Interviewer: The target is S-methyl-5-thioribose-1-phosphate isomerase, or possibly one domain of it: MKTGAVQWVIVGADRICANGDTANKIGTYQLAIAARHHGVRFMVVAPSSTVDMETVDGSQIEIEQRDPGELYGVGGTRTVAEGIAAWNPVFDVTPGELIDAIVTERGVILIPTVASMRAAFGG

The starting binder is a nanobody: QVQLVESGGGLVQAGGSLKVSCAASGRTSSIGAMAWFRQAPGKEREFVSGINSRGLAVYADSVKGRFTISRDNTKNTVSLQMDSLKPEDTAVYYCAAGSLEGYFGYYSKDYDYWGQGTQVTVSS

Computed backbone of the complex, before any changes:
Amino acid sequence: MKTGAVQWVIVGADRICANGDTANKIGTYQLAIAARHHGVRFMVVAPSSTVDMETVDGSQIEIEQRDPGELYGVGGTRTVAEGIAAWNPVFDVTPGELIDAIVTERGVILIPTVASMRAAFGG
Amino acid sequence: QVQLVESGGGLVQAGGSLKVSCAASGRTSSIGAMAWFRQAPGKEREFVSGINSRGLAVYADSVKGRFTISRDNTKNTVSLQMDSLKPEDTAVYYCAAGSLEGYFGYYSKDYDYWGQGTQVTVSS
Repeated sequence: MKTGAVQWVIVGADRICANGDTANKIGTYQLAIAARHHGVRFMVVAPSSTVDMETVDGSQIEIEQRDPGELYGVGGTRTVAEGIAAWNPVFDVTPGELIDAIVTERGVILIPTVASMRAAFGG
Repeated sequence: QVQLVESGGGLVQAGGSLKVSCAASGRTSSIGAMAWFRQAPGKEREFVSGINSRGLAVYADSVKGRFTISRDNTKNTVSLQMDSLKPEDTAVYYCAAGSLEGYFGYYSKDYDYWGQGTQVTVSS
């Protein structure tokens, strides 16, 4: 984590929400917590195409992963083989408050918030 | 309205140093981020560096380690100390200002106010 004068942890992203919450590979959230604990800054670097301004926050992503069977069961008959839908997250979500910077080809967001994300990516 | 006026440009030999400054006047309380852009002949204007009112600074890769941006909120000025200058740094340097503290866009459309520019020429 620490490398002398510069103390940044840098990760990518699979999806960045409208409030700066960031979905990335499992382990990213734990890394963000560790960085905060040690006073190390946390940076997300990703193409602007990973930003999804239609997803308001990370809780929506967690819902999508948490219950595949709920998605199949809404308004109808379940069709999942063997009737099992396990919680098996491929990504975790790091809250925007743990992210010190988001960097894309469009510029740098130093304080990820709904306002700063909208300025960079909204219409 | 906000007015921005650059100063400090000039001619300098490669390897030398130069400091350019930008003074803001008018409704300066509406200014969040301030930035320097530059435009070489025949090229598009490009982001050089930015700084917000809390002193958080961003640099383009091509100038990182050689240029230092600073801001004096009492005088409403931003300065760019340019060291180890190269002929490729030759350009008109423009001061820009936007209303947001937390975003440093790389494009002209990201900033609301602009100065007239100051020429920096680096000879070999």

With both chains numbered sequentially, where is the site?

Designer: It covers the target's strand and loop residues from Thr104 to Ile111, plus helical Ser116, Ala119 and Ala120. The nanobody reaches it with CDR2 and CDR3. Every structure and every change in binding here is computed, not measured.

Interviewer: What does Gly102→Lys do in the binder's CDR3?

Designer: It is predicted to be strongly deleterious. Gly102 forms a backbone hydrogen bond with target Leu110, but the lysine variant has no reliable pose. A charge may be unwelcome beside that hydrophobic residue.

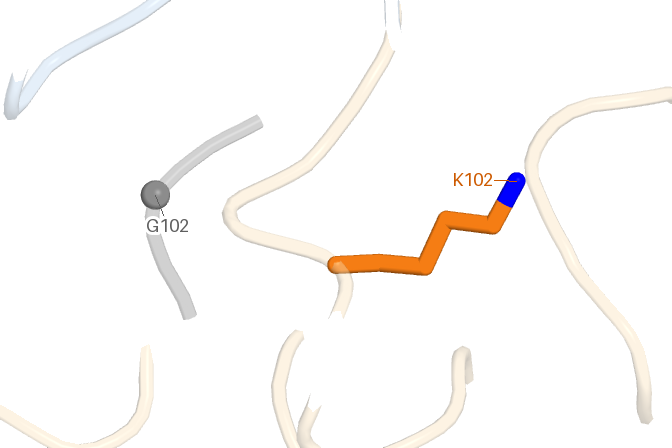
Gly102→Lys overlaid on the parent's pose, with no target residue near enough to draw; close-ups show old side chains gray, new ones orange and target residues blue. Dashes in these pictures mark polar contacts in a single prediction; the discussion ignores those that don't recur across predictions.

Interviewer: And Tyr106→Val, also in CDR3?

Designer: Predicted affinity is far lower. The tyrosine lies against target Glu105, Arg106, Gly107 and Val108, and its backbone hydrogen-bonds to that arginine. With valine the placement becomes uncertain, perhaps because a short, branched side chain cannot cover this stretch.

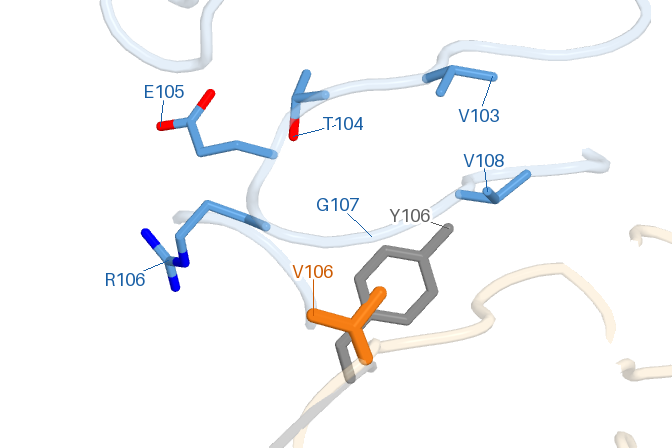
Tyr106→Val with target residues Val103 to Val108.

Interviewer: What about Tyr106→Glu?

Designer: This is predicted to weaken binding greatly, and no dependable pose emerges. Glutamate could in principle pair with target Arg106, but it gives up the ring and brings negative charge near target Glu105.

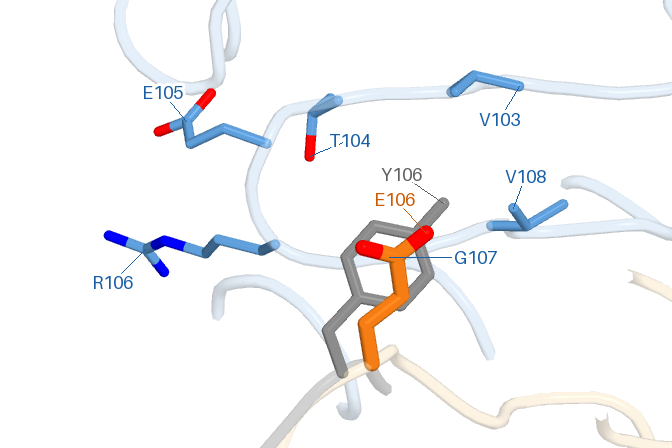
Tyr106→Glu overlaid on the parent's pose, with target residues Val103 to Val108.

Interviewer: How does Gly102→Tyr fare?

Designer: It is predicted to be beneficial and enters the parent sequence. The backbone bond to target Leu110 stays, and the ring now rests on Leu110 and Ile111. Covering those hydrophobic side chains probably outweighs binder Tyr103 losing contact with target Ala119.

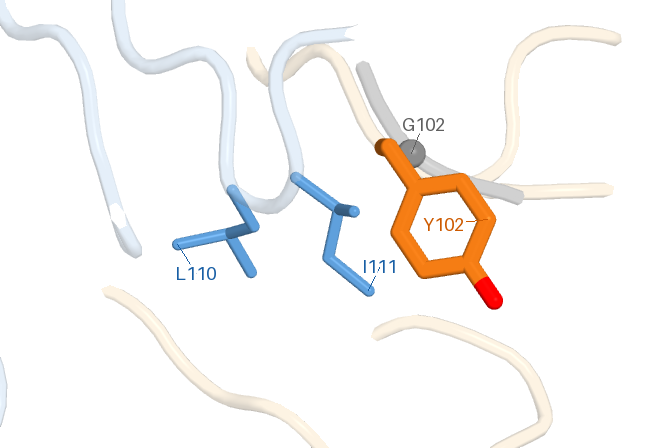
Gly102→Tyr with target Leu110 and Ile111.

Interviewer: What happens with Tyr106→Trp?

Designer: Predicted affinity drops sharply. Tyrosine's contacts from target Glu105 to Val108 give way to an unreliable pose. Being aromatic is apparently not enough, and the double ring may be too bulky here.

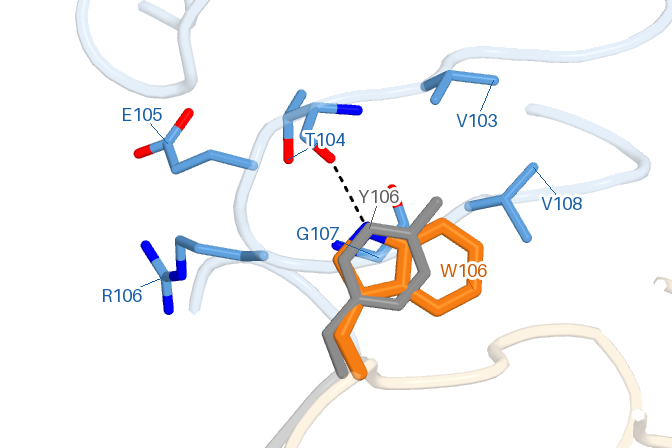
Tyr106→Trp with target residues Val103 to Val108.

Interviewer: And Tyr103→Trp, elsewhere in CDR3?

Designer: That is predicted to be neutral, so the parent sequence keeps tyrosine. Both rings touch target Gly107, Val108, Ile109 and Ala120. Tryptophan trades a hydrogen bond to the target's Arg106 backbone for packing against that residue, plausibly an even exchange.

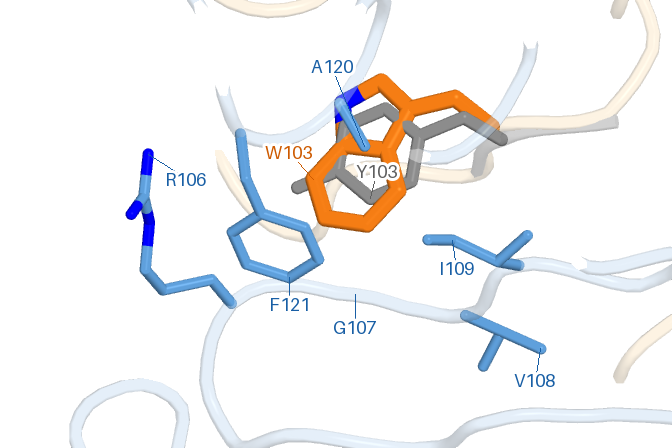
Tyr103→Trp with target Arg106 to Ile109, Ala120 and Phe121.

Interviewer: What does Ile51→Thr do in CDR2?

Designer: It is predicted to weaken binding and is dropped. Neither residue makes a lasting contact with the target, but binder Tyr103 loses its packing on target Val108. The effect may be indirect, through the support this position gives the loops.

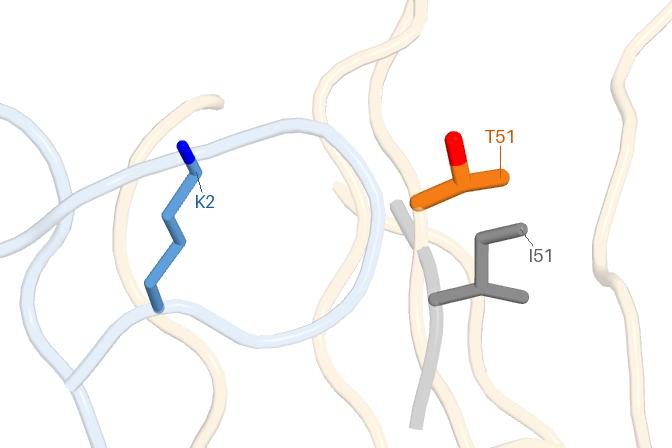
Ile51→Thr with target Lys2.

Interviewer: Suppose Leu56→Met in CDR2 comes together with Tyr106→Phe.

Designer: Predicted affinity is higher, and both join the parent sequence. Methionine keeps leucine's contact with target Leu110 and also reaches Ile111. Phenylalanine retains tyrosine's packing and backbone bond, so the hydroxyl seems dispensable. Neither mutation appears alone, so the credit cannot be divided.

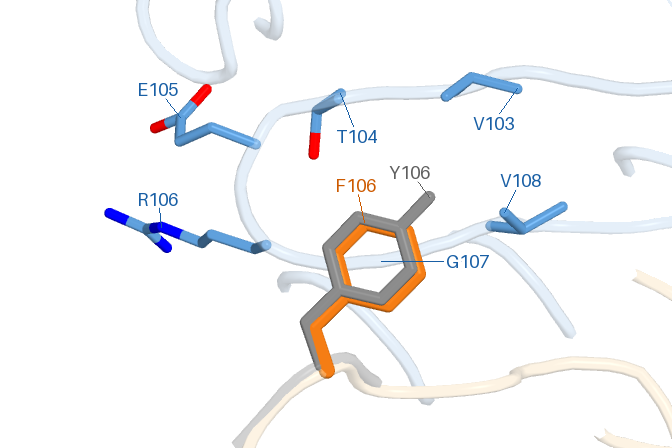
Tyr106→Phe with target residues Val103 to Val108.

Interviewer: How about Gly98→Ser in CDR3 with Tyr103→Trp?

Designer: The pair is predicted to strengthen binding and is carried forward. Tryptophan again swaps the hydrogen bond for packing on target Arg106, while binder position 98 has no stable target contact before or after. Tryptophan alone is neutral in an earlier parent sequence, so serine may help by stiffening the loop, but the contacts do not establish that.

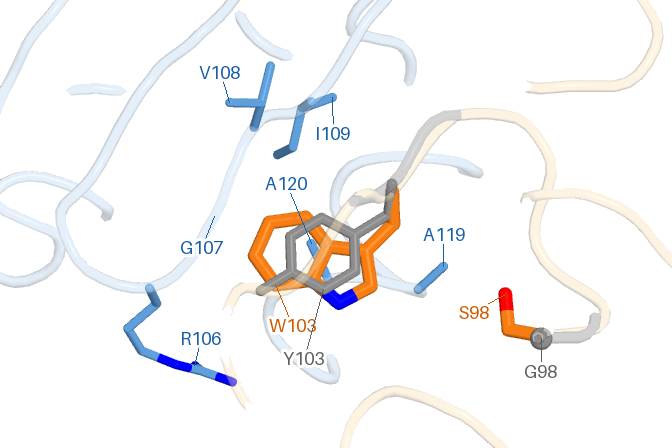
Tyr103→Trp and Gly98→Ser with target Arg106 to Ile109, Ala119 and Ala120.

Interviewer: What is the effect of Phe104→Glu in CDR3?

Designer: It is predicted to be severely deleterious. The phenylalanine makes a backbone hydrogen bond with target Val108 and leans on Leu110, whereas the variant cannot be placed with confidence. A carboxylate probably suits this hydrophobic surface poorly.

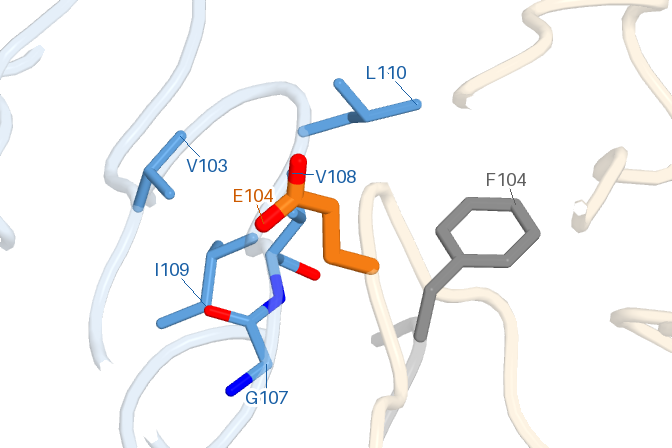
Phe104→Glu overlaid on the parent's pose, with target Val103 and Gly107 to Leu110.

Interviewer: And Ser108→Ala, further along CDR3?

Designer: Predicted affinity is essentially unchanged, and serine stays. Neither side chain consistently touches the target, which fits the lack of effect.

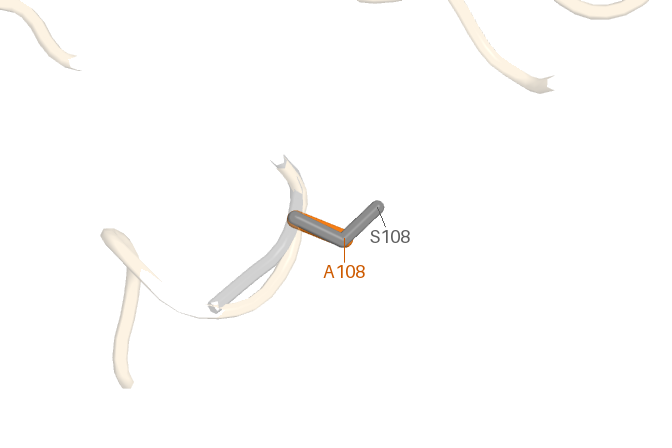
Ser108→Ala, with no target residue near enough to draw.

Interviewer: What about Leu100→Glu in the same loop?

Designer: This mutation is predicted to be beneficial, and the parent sequence takes it. Glutamate touches target Ala119 as leucine does, and binder Trp103 gains contact with that alanine too. No salt bridge appears for the glutamate, so a small shift of the loop may be responsible.

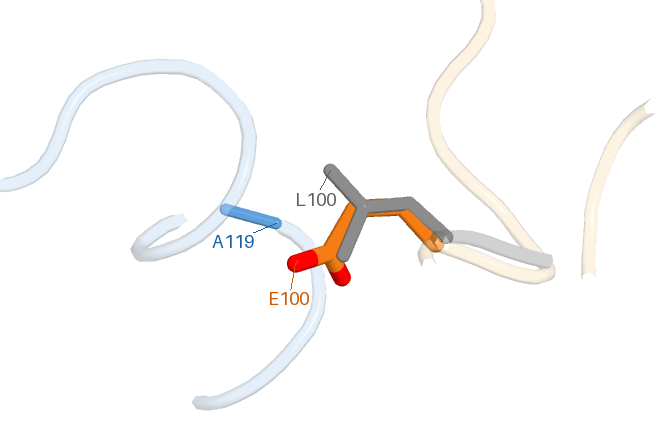
Leu100→Glu with target Ala119.

Interviewer: Does Tyr107→Phe in CDR3 change anything?

Designer: It is predicted to be neutral and is not kept. Either ring lies against target Arg106, suggesting that the hydroxyl adds little.

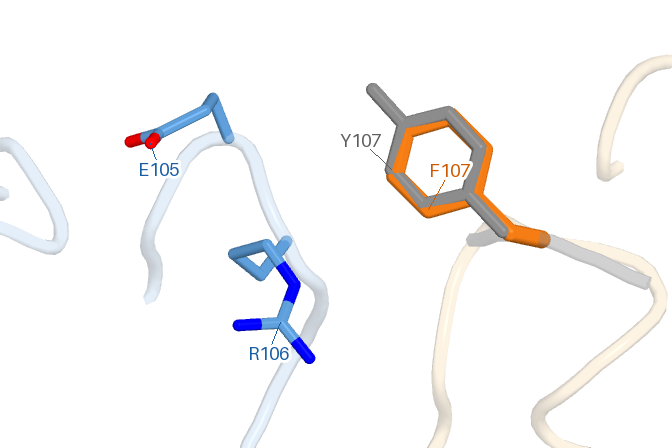
Tyr107→Phe with target Glu105 and Arg106.

Interviewer: What if Tyr102→Glu is combined with Phe104→Tyr?

Designer: Predicted affinity is much lower. Both backbone bonds survive, and binder Tyr104 still packs on target Leu110. Glu102, however, loses its packing on Leu110, keeps Ile111 and picks up target Ser116. Lost hydrophobic cover is a plausible cause, though the new hydroxyl at 104 could contribute.

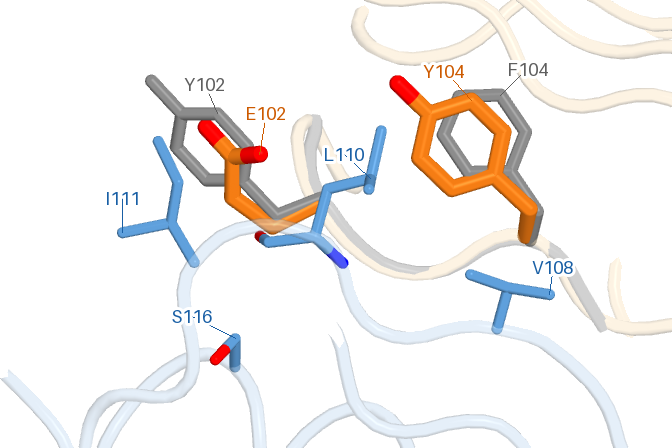
Tyr102→Glu and Phe104→Tyr with target Val108, Leu110, Ile111 and Ser116.

Interviewer: And Tyr102→Lys with Phe104→Tyr?

Designer: Together they are predicted to weaken binding drastically, so the parent sequence stands. The parent's contacts with target Val108, Leu110 and Ile111 are replaced by no trustworthy pose. This fits the earlier lysine result at 102, but Tyr104 is never assessed alone.

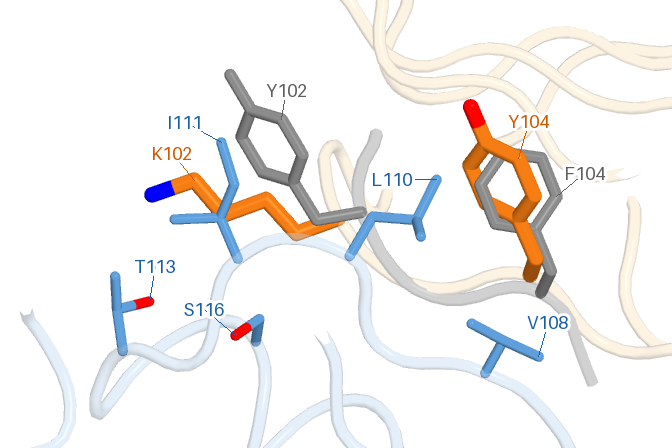
Tyr102→Lys and Phe104→Tyr with target Val108, Leu110, Ile111, Thr113 and Ser116.

Interviewer: Which design is best overall?

Designer: The one carrying Leu56→Met, Gly98→Ser, Leu100→Glu, Gly102→Tyr, Tyr103→Trp and Tyr106→Phe. Its predicted affinity is far higher than the starting nanobody's, and its interface is modelled with confidence.

Its sequence is: QVQLVESGGGLVQAGGSLKVSCAASGRTSSIGAMAWFRQAPGKEREFVSGINSRGMAVYADSVKGRFTISRDNTKNTVSLQMDSLKPEDTAVYYCAASSEEYWFGFYSKDYDYWGQGTQVTVSS

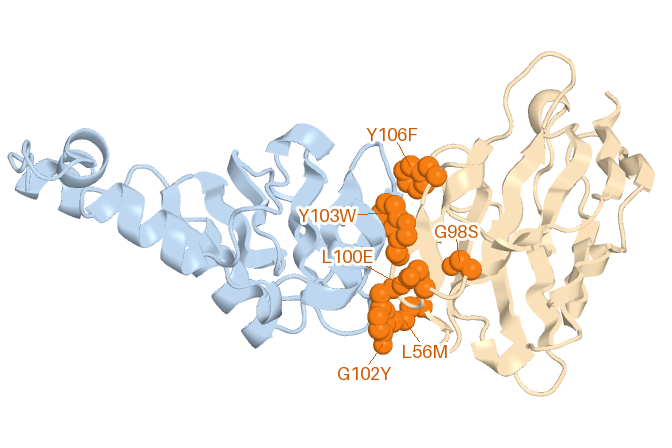
The final complex, with the target pale blue, the binder pale orange and side chains that differ from the start as orange spheres.

Interviewer: So what does this target want from a binder?

Designer: The predictions favor a CDR3 whose backbone, at binder positions 102, 104 and 106, hydrogen-bonds to target Leu110, Val108 and Arg106 respectively, with aromatic rings covering the surrounding surface. That means tyrosine at 102 over the target's Leu110 and Ile111, phenylalanine at 104, and a single ring, phenylalanine or tyrosine, at 106. Binder position 103 accepts tyrosine or tryptophan between the target's strand and helix, and 107 accepts tyrosine or phenylalanine.

Around that core, binder Met56 and Val58 add hydrophobic cover over target Leu110, and glutamate is favored over leucine at binder position 100. Binder Asp110 forms a salt bridge with target Arg106, with binder Lys109 placing a like charge nearby, though neither is varied. The predictions argue against charged side chains at binder positions 102, 104 and 106, against valine or tryptophan at 106, and against replacing binder Ile51 with threonine.